Student: The site features a histidine on a strand, next to a tryptophan. It belongs to a YcnI-like domain-containing protein from Brevundimonas, and this sequence may be just one domain: MRNALLLAGLVGLIAGPAAAHPVFAEKEAIAGGHWAGELRLGHGCDGSPTTSLRVEMPEALLVVRAQPKPGWTVAIERAPLAQPVAGEGGRMITERVTAVTWTGRLTDDQFDVFGLAAKLPDTAGPLAFDVIQTCESGVVAWNETAGPDGASPAHPPATLNLVSAGARPHH

The starting minibinder has 70 residues: SAYRRFMNRSNRFFYGLDKRLERLGRRAEARGDERRARRIARLYRRASDLSEEIFLAAVRLRQALRALAQ

Co-folded model of the target and the binder:
Amino acid sequence: MRNALLLAGLVGLIAGPAAAHPVFAEKEAIAGGHWAGELRLGHGCDGSPTTSLRVEMPEALLVVRAQPKPGWTVAIERAPLAQPVAGEGGRMITERVTAVTWTGRLTDDQFDVFGLAAKLPDTAGPLAFDVIQTCESGVVAWNETAGPDGASPAHPPATLNLVSAGARPHH
Amino acid sequence: SAYRRFMNRSNRFFYGLDKRLERLGRRAEARGDERRARRIARLYRRASDLSEEIFLAAVRLRQALRALAQ
């Protein structure tokens, strides 16, 4: 019994909460750079297959492309900006992609990745992507923020940490 | 991975280049040097195009290499 508890503890640490919610394969990216991210989804909703994944683009993302996915339909939502913004190369941007939705079917016992490409904002720091996961039965909104006591929320967004392009890497 | 290191180095290089071109453009505009400002704007646009081309090529190559590994 003591050896089983120690093994369960070690397995628990390896299989932590990051495996349960949608996460990017690469947690960090260069602020102001081009980025190709892979959002990993490892579970349905309480065993129910996933039929739709809607990923909301944080307001700081002005240029976004979705990776096509065989067997899935991709829908793009757009909105005009309050005013034009100068983008890369001095090109004026007047609207942005606000959400990408993949519609298809992924059983609970399978995992998959959903691709995004973007030009990242210049400001270092966390960039949160709210995710609405719709299943054959149930919906999970991955959009919760940490509580005032610092506890991890049950359904956090997918977070990308932007590091400064001018900062020296520490490791 | 070599891919990740290449992408990070490329992004850091073009970030520095973009900031330098932005500063040079602002200086030319402040002086009223319209010919120089137009030249800098063209270089800025070309740097932007090159940055995107390198990014897309690297992404496509990685995807092709992953497909061969399966």
């Amino acid at each position: 019994m003591r050896n089983a508890l120690l093994l369960a503890g070690l397995v628990g640490l390896i299989a932590g909460p990051a495996a349960a919610h949608p996460v990017f394969a690469e947690k960090e990216a260069i602020a102001g750079g081009h980025w190709a991210g892979e959002l990993r989804l490892g579970h349905g909703c309480d065993g129910s297959p996933t039929t739709s994944l809607r990923v909301e683009m944080p307001e700081a993302l002005l240029v976004v492309r979705a990776q096509p996915k065989p067997g899935w339909t991709v829908a793009i939502e757009r909105a005009p900006l309050a005013q034009p913004v100068a983008g890369e190369g001095g090109r004026m941007i007047t609207e942005r992609v606000t959400a990408v939705t993949w519609t298809g079917r992924l059983t609970d016992d399978q995992f998959d990745v959903f691709g995004l490409a973007a030009k990242l904002p210049d400001t270092a720091g966390p960039l949160a992507f709210d995710v609405i996961q719709t299943c054959e039965s149930g919906v999970v909104a991955w959009n919760e923020t940490a509580g005032p006591d610092g506890a991890s929320p049950a359904h956090p967004p997918a977070t990308l940490n932007l590091v400064s392009a001018g900062a020296r890497p520490h490791h | 991975s070599a891919y990740r290191r290449f992408m990070n180095r490329s992004n850091r290089f073009f970030y520095g280049l973009d900031k330098r071109l932005e500063r040079l453009g602002r200086r030319a505009e402040a002086r009223g040097d319209e010919r120089r400002a137009r030249r800098i704007a063209r270089l800025y646009r070309r740097a932007s195009d090159l940055s995107e081309e390198i990014f897309l090529a690297a992404v496509r190559l990685r995807q092709a290499l992953r497909a061969l590994a399966q």

Tutor: That histidine is the target's H34, and both binder helices meet it. Every structure and outcome here is computed, with no affinity measured.

Student: What does the binder edit F55Y do?

Tutor: It is predicted to diminish binding. In the starting design, our reference, F55 on helix 2 rests against the target's H34, W35, A36 and A117. The variant has no reliable pose, but a hydroxyl may be hard to accommodate on this largely nonpolar patch.

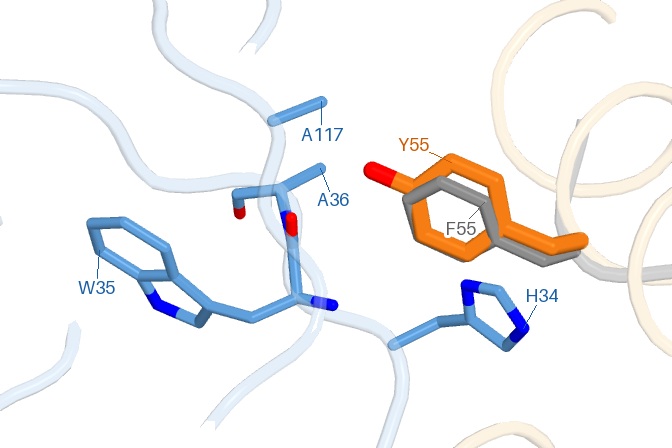
F55Y, overlaid on the earlier pose, with target H34, W35, A36 and A117; old side chains are gray, new ones orange and target residues blue. Each close-up shows one of several predicted models, with close polar atoms joined by dashes; a bond that most other predictions lack is treated as absent in the text.

Student: And E52D, L56M and R62K together?

Tutor: Predicted binding diminishes, and the pose is uncertain. In the reference, E52 lies against H34 and pairs with the target's R65, L56 grazes R65, and R62 pairs with the target's E38. Shorter charged side chains might reach less well, but no single edit can be blamed.

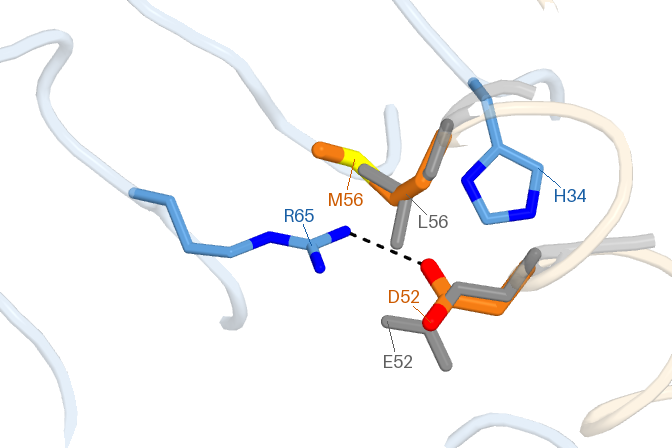
E52D and L56M with target H34 and R65.

Student: What about R12H, E52R and R66M?

Tutor: Predicted binding holds about level. On helix 1, R12 touches the target's I30 and hydrogen bonds to the backbone of S164, A165 and A167, whereas H12 engages only A165. R52 still touches H34 but sits near the target's positive R65 and R91, and M66 gives up the salt bridge to E38. These contacts look poorer, so they don't explain the tie. The reference stays.

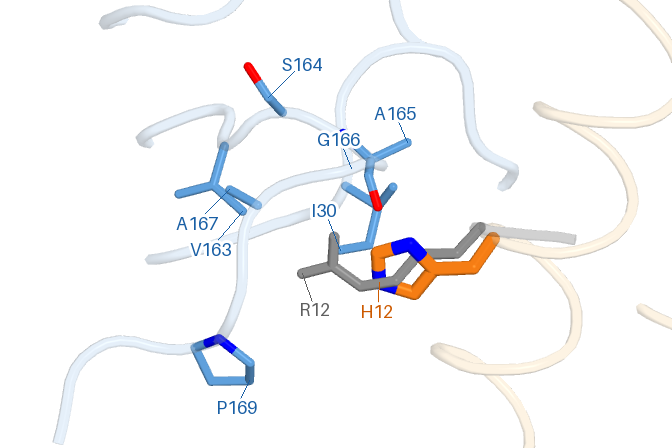
R12H with target I30, S164, A165, A167 and nearby residues.

Student: How does N11E fare?

Tutor: It is predicted to diminish binding sharply. N11 on helix 1 fits against the target's I30 and G33 and hydrogen bonds to the H34 backbone. Glutamate is longer, charged and unable to donate a side-chain hydrogen bond. Any of these could matter, though the variant cannot be placed with confidence.

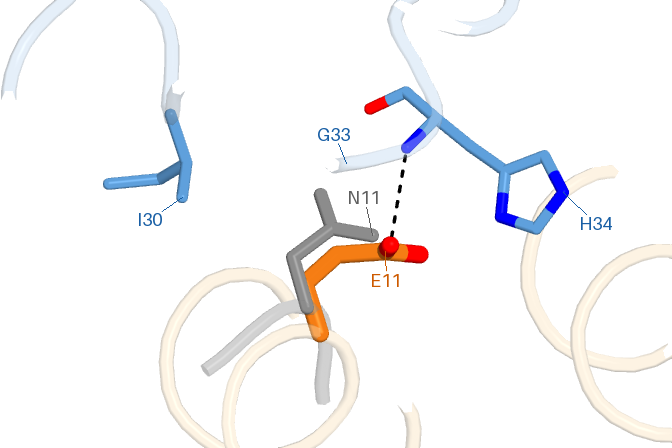
N11E with target I30, G33 and H34.

Student: What happens with Y44W?

Tutor: The prediction is a large boost to binding, making this the reference. Y44 on helix 2 covers the target's G89, while W44 extends over G90 too. Glycines leave their backbone exposed, which probably suits a broad, flat ring. The binder's Y15 also gains packing against the target's G32 and D122, and its D18 against E88.

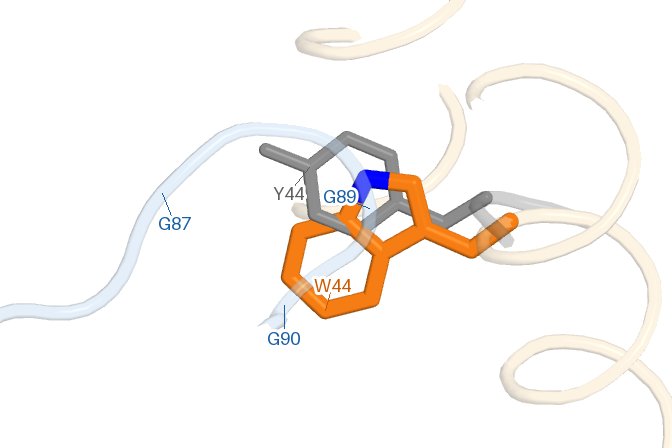
Y44W with target G87, G89 and G90.

Student: And S48G, a turn along that helix?

Tutor: This is predicted to boost binding, and it is carried forward. S48 presses on the target's E88 and hydrogen bonds to E88 and R91, while G48 only brushes E88 and G89. The binder's S51 now bonds to E88, and D18 loses its close approach to that like charge. Removing the side chain may give E88 room to settle.

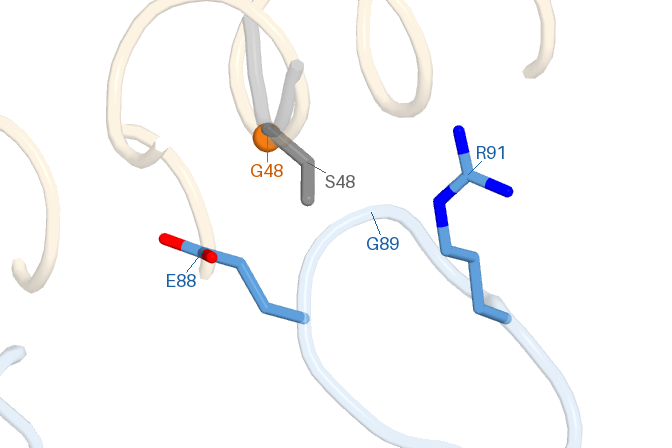
S48G with target E88, G89 and R91.

Student: What comes of D18E, R45I and F55M?

Tutor: Together they are predicted to diminish binding. E18 gains a salt bridge to the target's K119, but loses the hydrogen bond D18 makes to the G89 backbone and comes near the negative E88. I45 packs against G89 and R91, which R45 only skims. M55 keeps H34, W35 and A36 but misses A117. The binder's D49 also loses its pairing with R91, so several causes are possible.

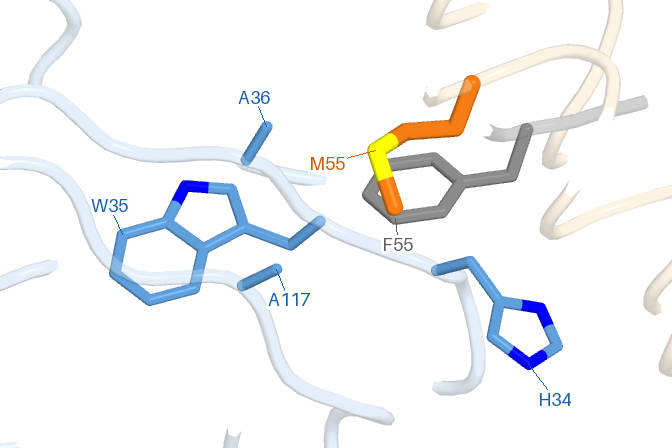
F55M with target H34, W35, A36 and A117.

Student: And the step with R12E, W44N and F55L?

Tutor: Predicted binding diminishes greatly, with no dependable pose. The edits reverse the charge beside I30 and A165, remove the ring over G89 and G90, and put a smaller side chain on the H34 patch. Their separate costs are unknown.

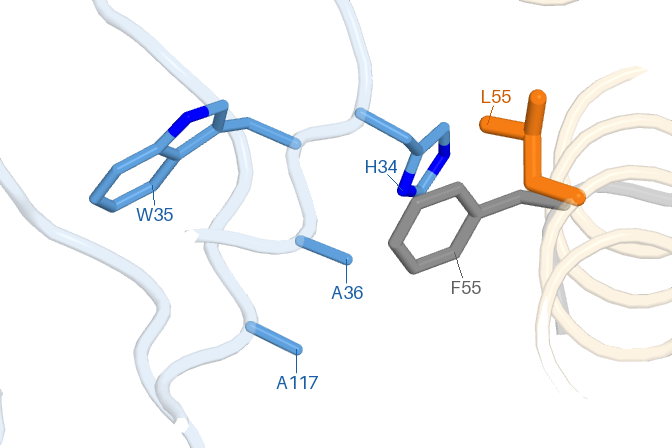
F55L, overlaid on the earlier pose, with target H34, W35, A36 and A117.

Student: What do R26A, L56W and A64R do?

Tutor: They are predicted to boost binding, and all three join the reference. Binder positions 26 and 64 make no lasting target contact before or after. W56 lies against R65 and A117, where leucine only grazes R65, although E52 loses its salt bridge to R65. An aromatic face suits arginine, so W56 is a plausible contributor, but it is never tested alone.

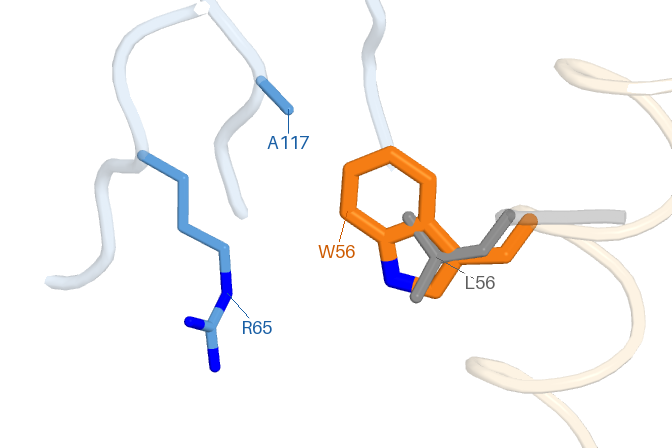
L56W with target R65 and A117.

Student: How about Y3A, N11S and D18E?

Tutor: A steep drop in binding is predicted, and the pose is unresolved. In the reference, Y3 hardly reaches A36, whereas N11 and D18 hydrogen bond to the backbone of H34 and G89, respectively. Changing their lengths could spoil those bonds, but the effects cannot be separated.

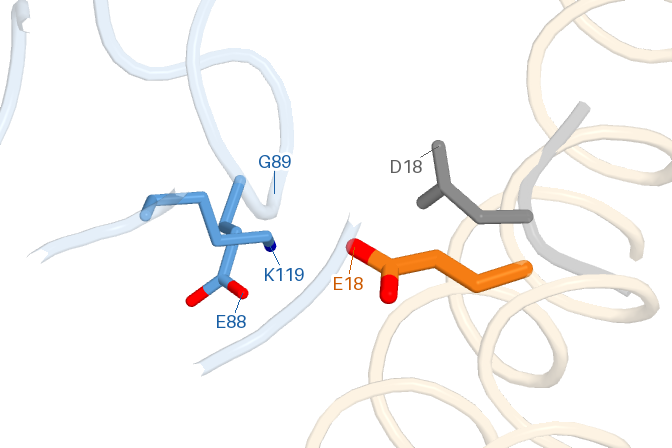
D18E with target E88, G89 and K119.

Student: What does K19Y change?

Tutor: Predicted binding is essentially unchanged, so the reference stands. K19 on helix 1 forms a salt bridge with the target's D122, while Y19 merely brushes P169. R12 also loses its bond to A167, and D18 nears the charge of E88. The salt bridge seems dispensable.

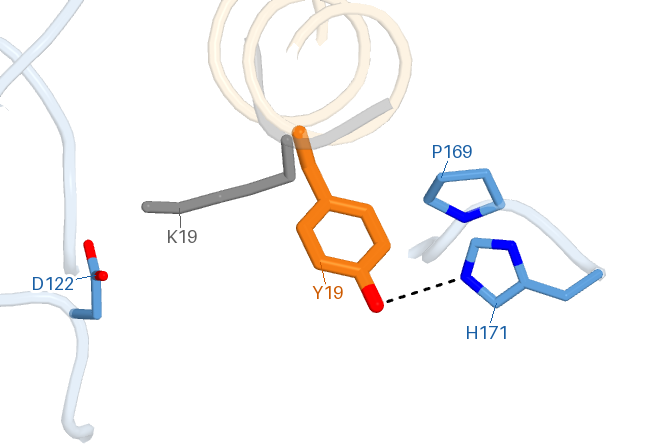
K19Y with target D122, P169 and H171.

Student: And N11D?

Tutor: It is predicted to diminish binding. D11 keeps the contacts with I30 and G33 and the bond to the H34 backbone, but no longer packs against H34, and R12 loses its bond to A167. Since aspartate matches asparagine in size and glutamate also fares poorly, the position probably prefers a neutral amide to a negative charge.

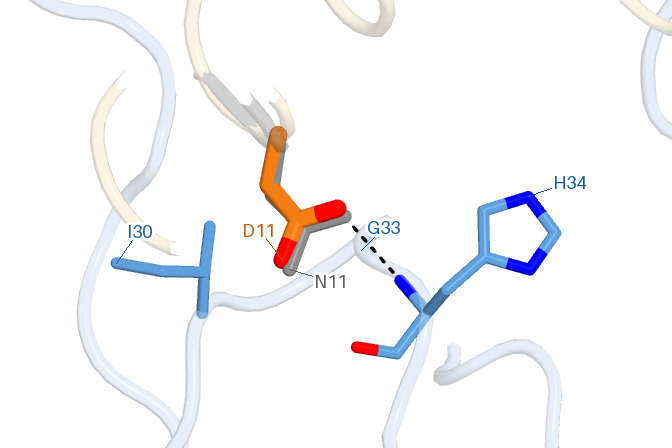
N11D with target I30, G33 and H34.

Student: What about K19R?

Tutor: It makes no appreciable difference to predicted binding, and K19 stays. Arginine keeps the charge but finds no stable partner, again suggesting that the D122 pairing adds little.

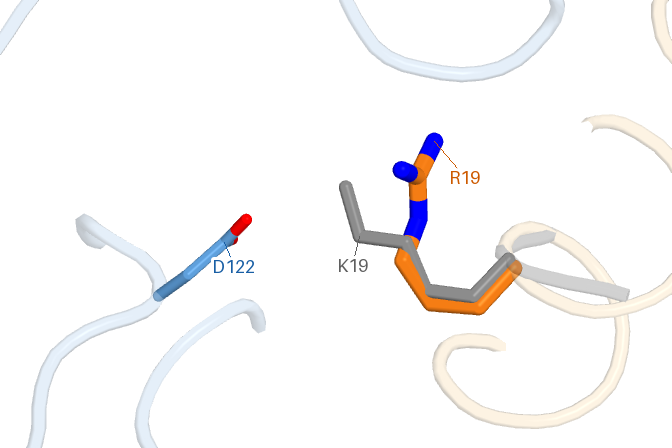
K19R with target D122.

Student: How does D18R do?

Tutor: Binding is predicted to diminish. R18 leaves E88 and the G89 backbone to bond with the G32 backbone and pair with D122, close to the target's positive K119. R45 also loses its hydrogen bond to G89 and its packing on R91. The new contacts apparently fail to repay a looser hold around G89.

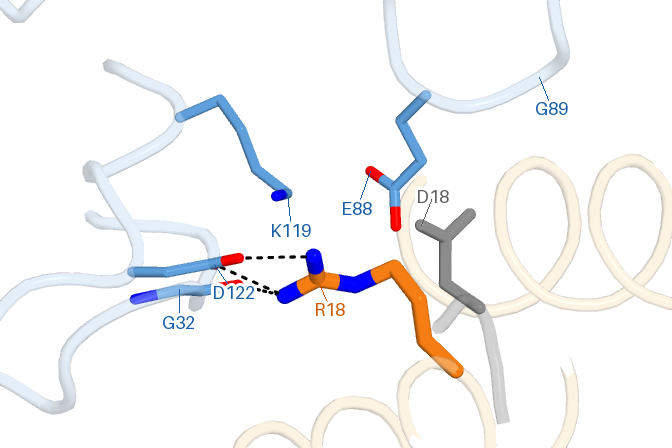
D18R with target G32, E88, G89, K119 and D122.

Student: And G48S?

Tutor: Restoring serine is predicted to diminish binding. It regains its bonds to E88 and R91, but S51 loses E88, and D18 again sits near that like charge. This mirrors the earlier step and suggests that space here is worth more than serine's hydrogen bonds.

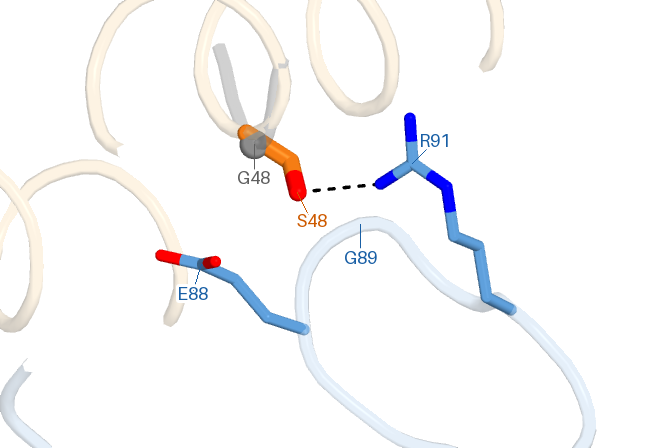
G48S with target E88, G89 and R91.

Student: Which design comes out best overall?

Tutor: The one carrying R26A, Y44W, S48G, L56W and A64R, with a confidently modelled interface and a large predicted boost in binding over the start: SAYRRFMNRSNRFFYGLDKRLERLGARAEARGDERRARRIARLWRRAGDLSEEIFWAAVRLRQRLRALAQ

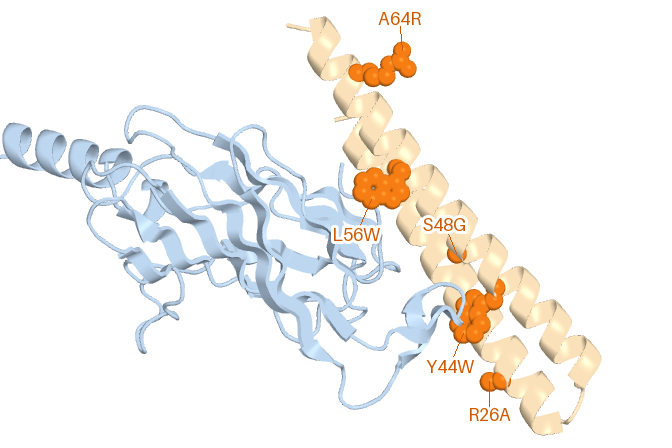
The final complex, with the target pale blue, the binder pale orange and side chains that differ from the start as orange spheres.

Student: So what does this target want from a binder?

Tutor: The predictions favor tryptophan at binder position 44 over the target's G89 and G90, with glycine at 48 leaving room by E88. Around the target's H34, they favor phenylalanine at 55 and a neutral asparagine at 11. Aspartate at 18 suits the G89 backbone, and tryptophan at 56 probably suits R65 and A117, though that evidence is shared with other edits.

They argue against an acid at 11, tyrosine at 55, arginine at 18 and serine at 48. Position 19 is tolerant, and the salt bridges from 52 and 66 may be expendable. Close fit against the target's backbone and nonpolar patches appears to matter more than added charge pairs.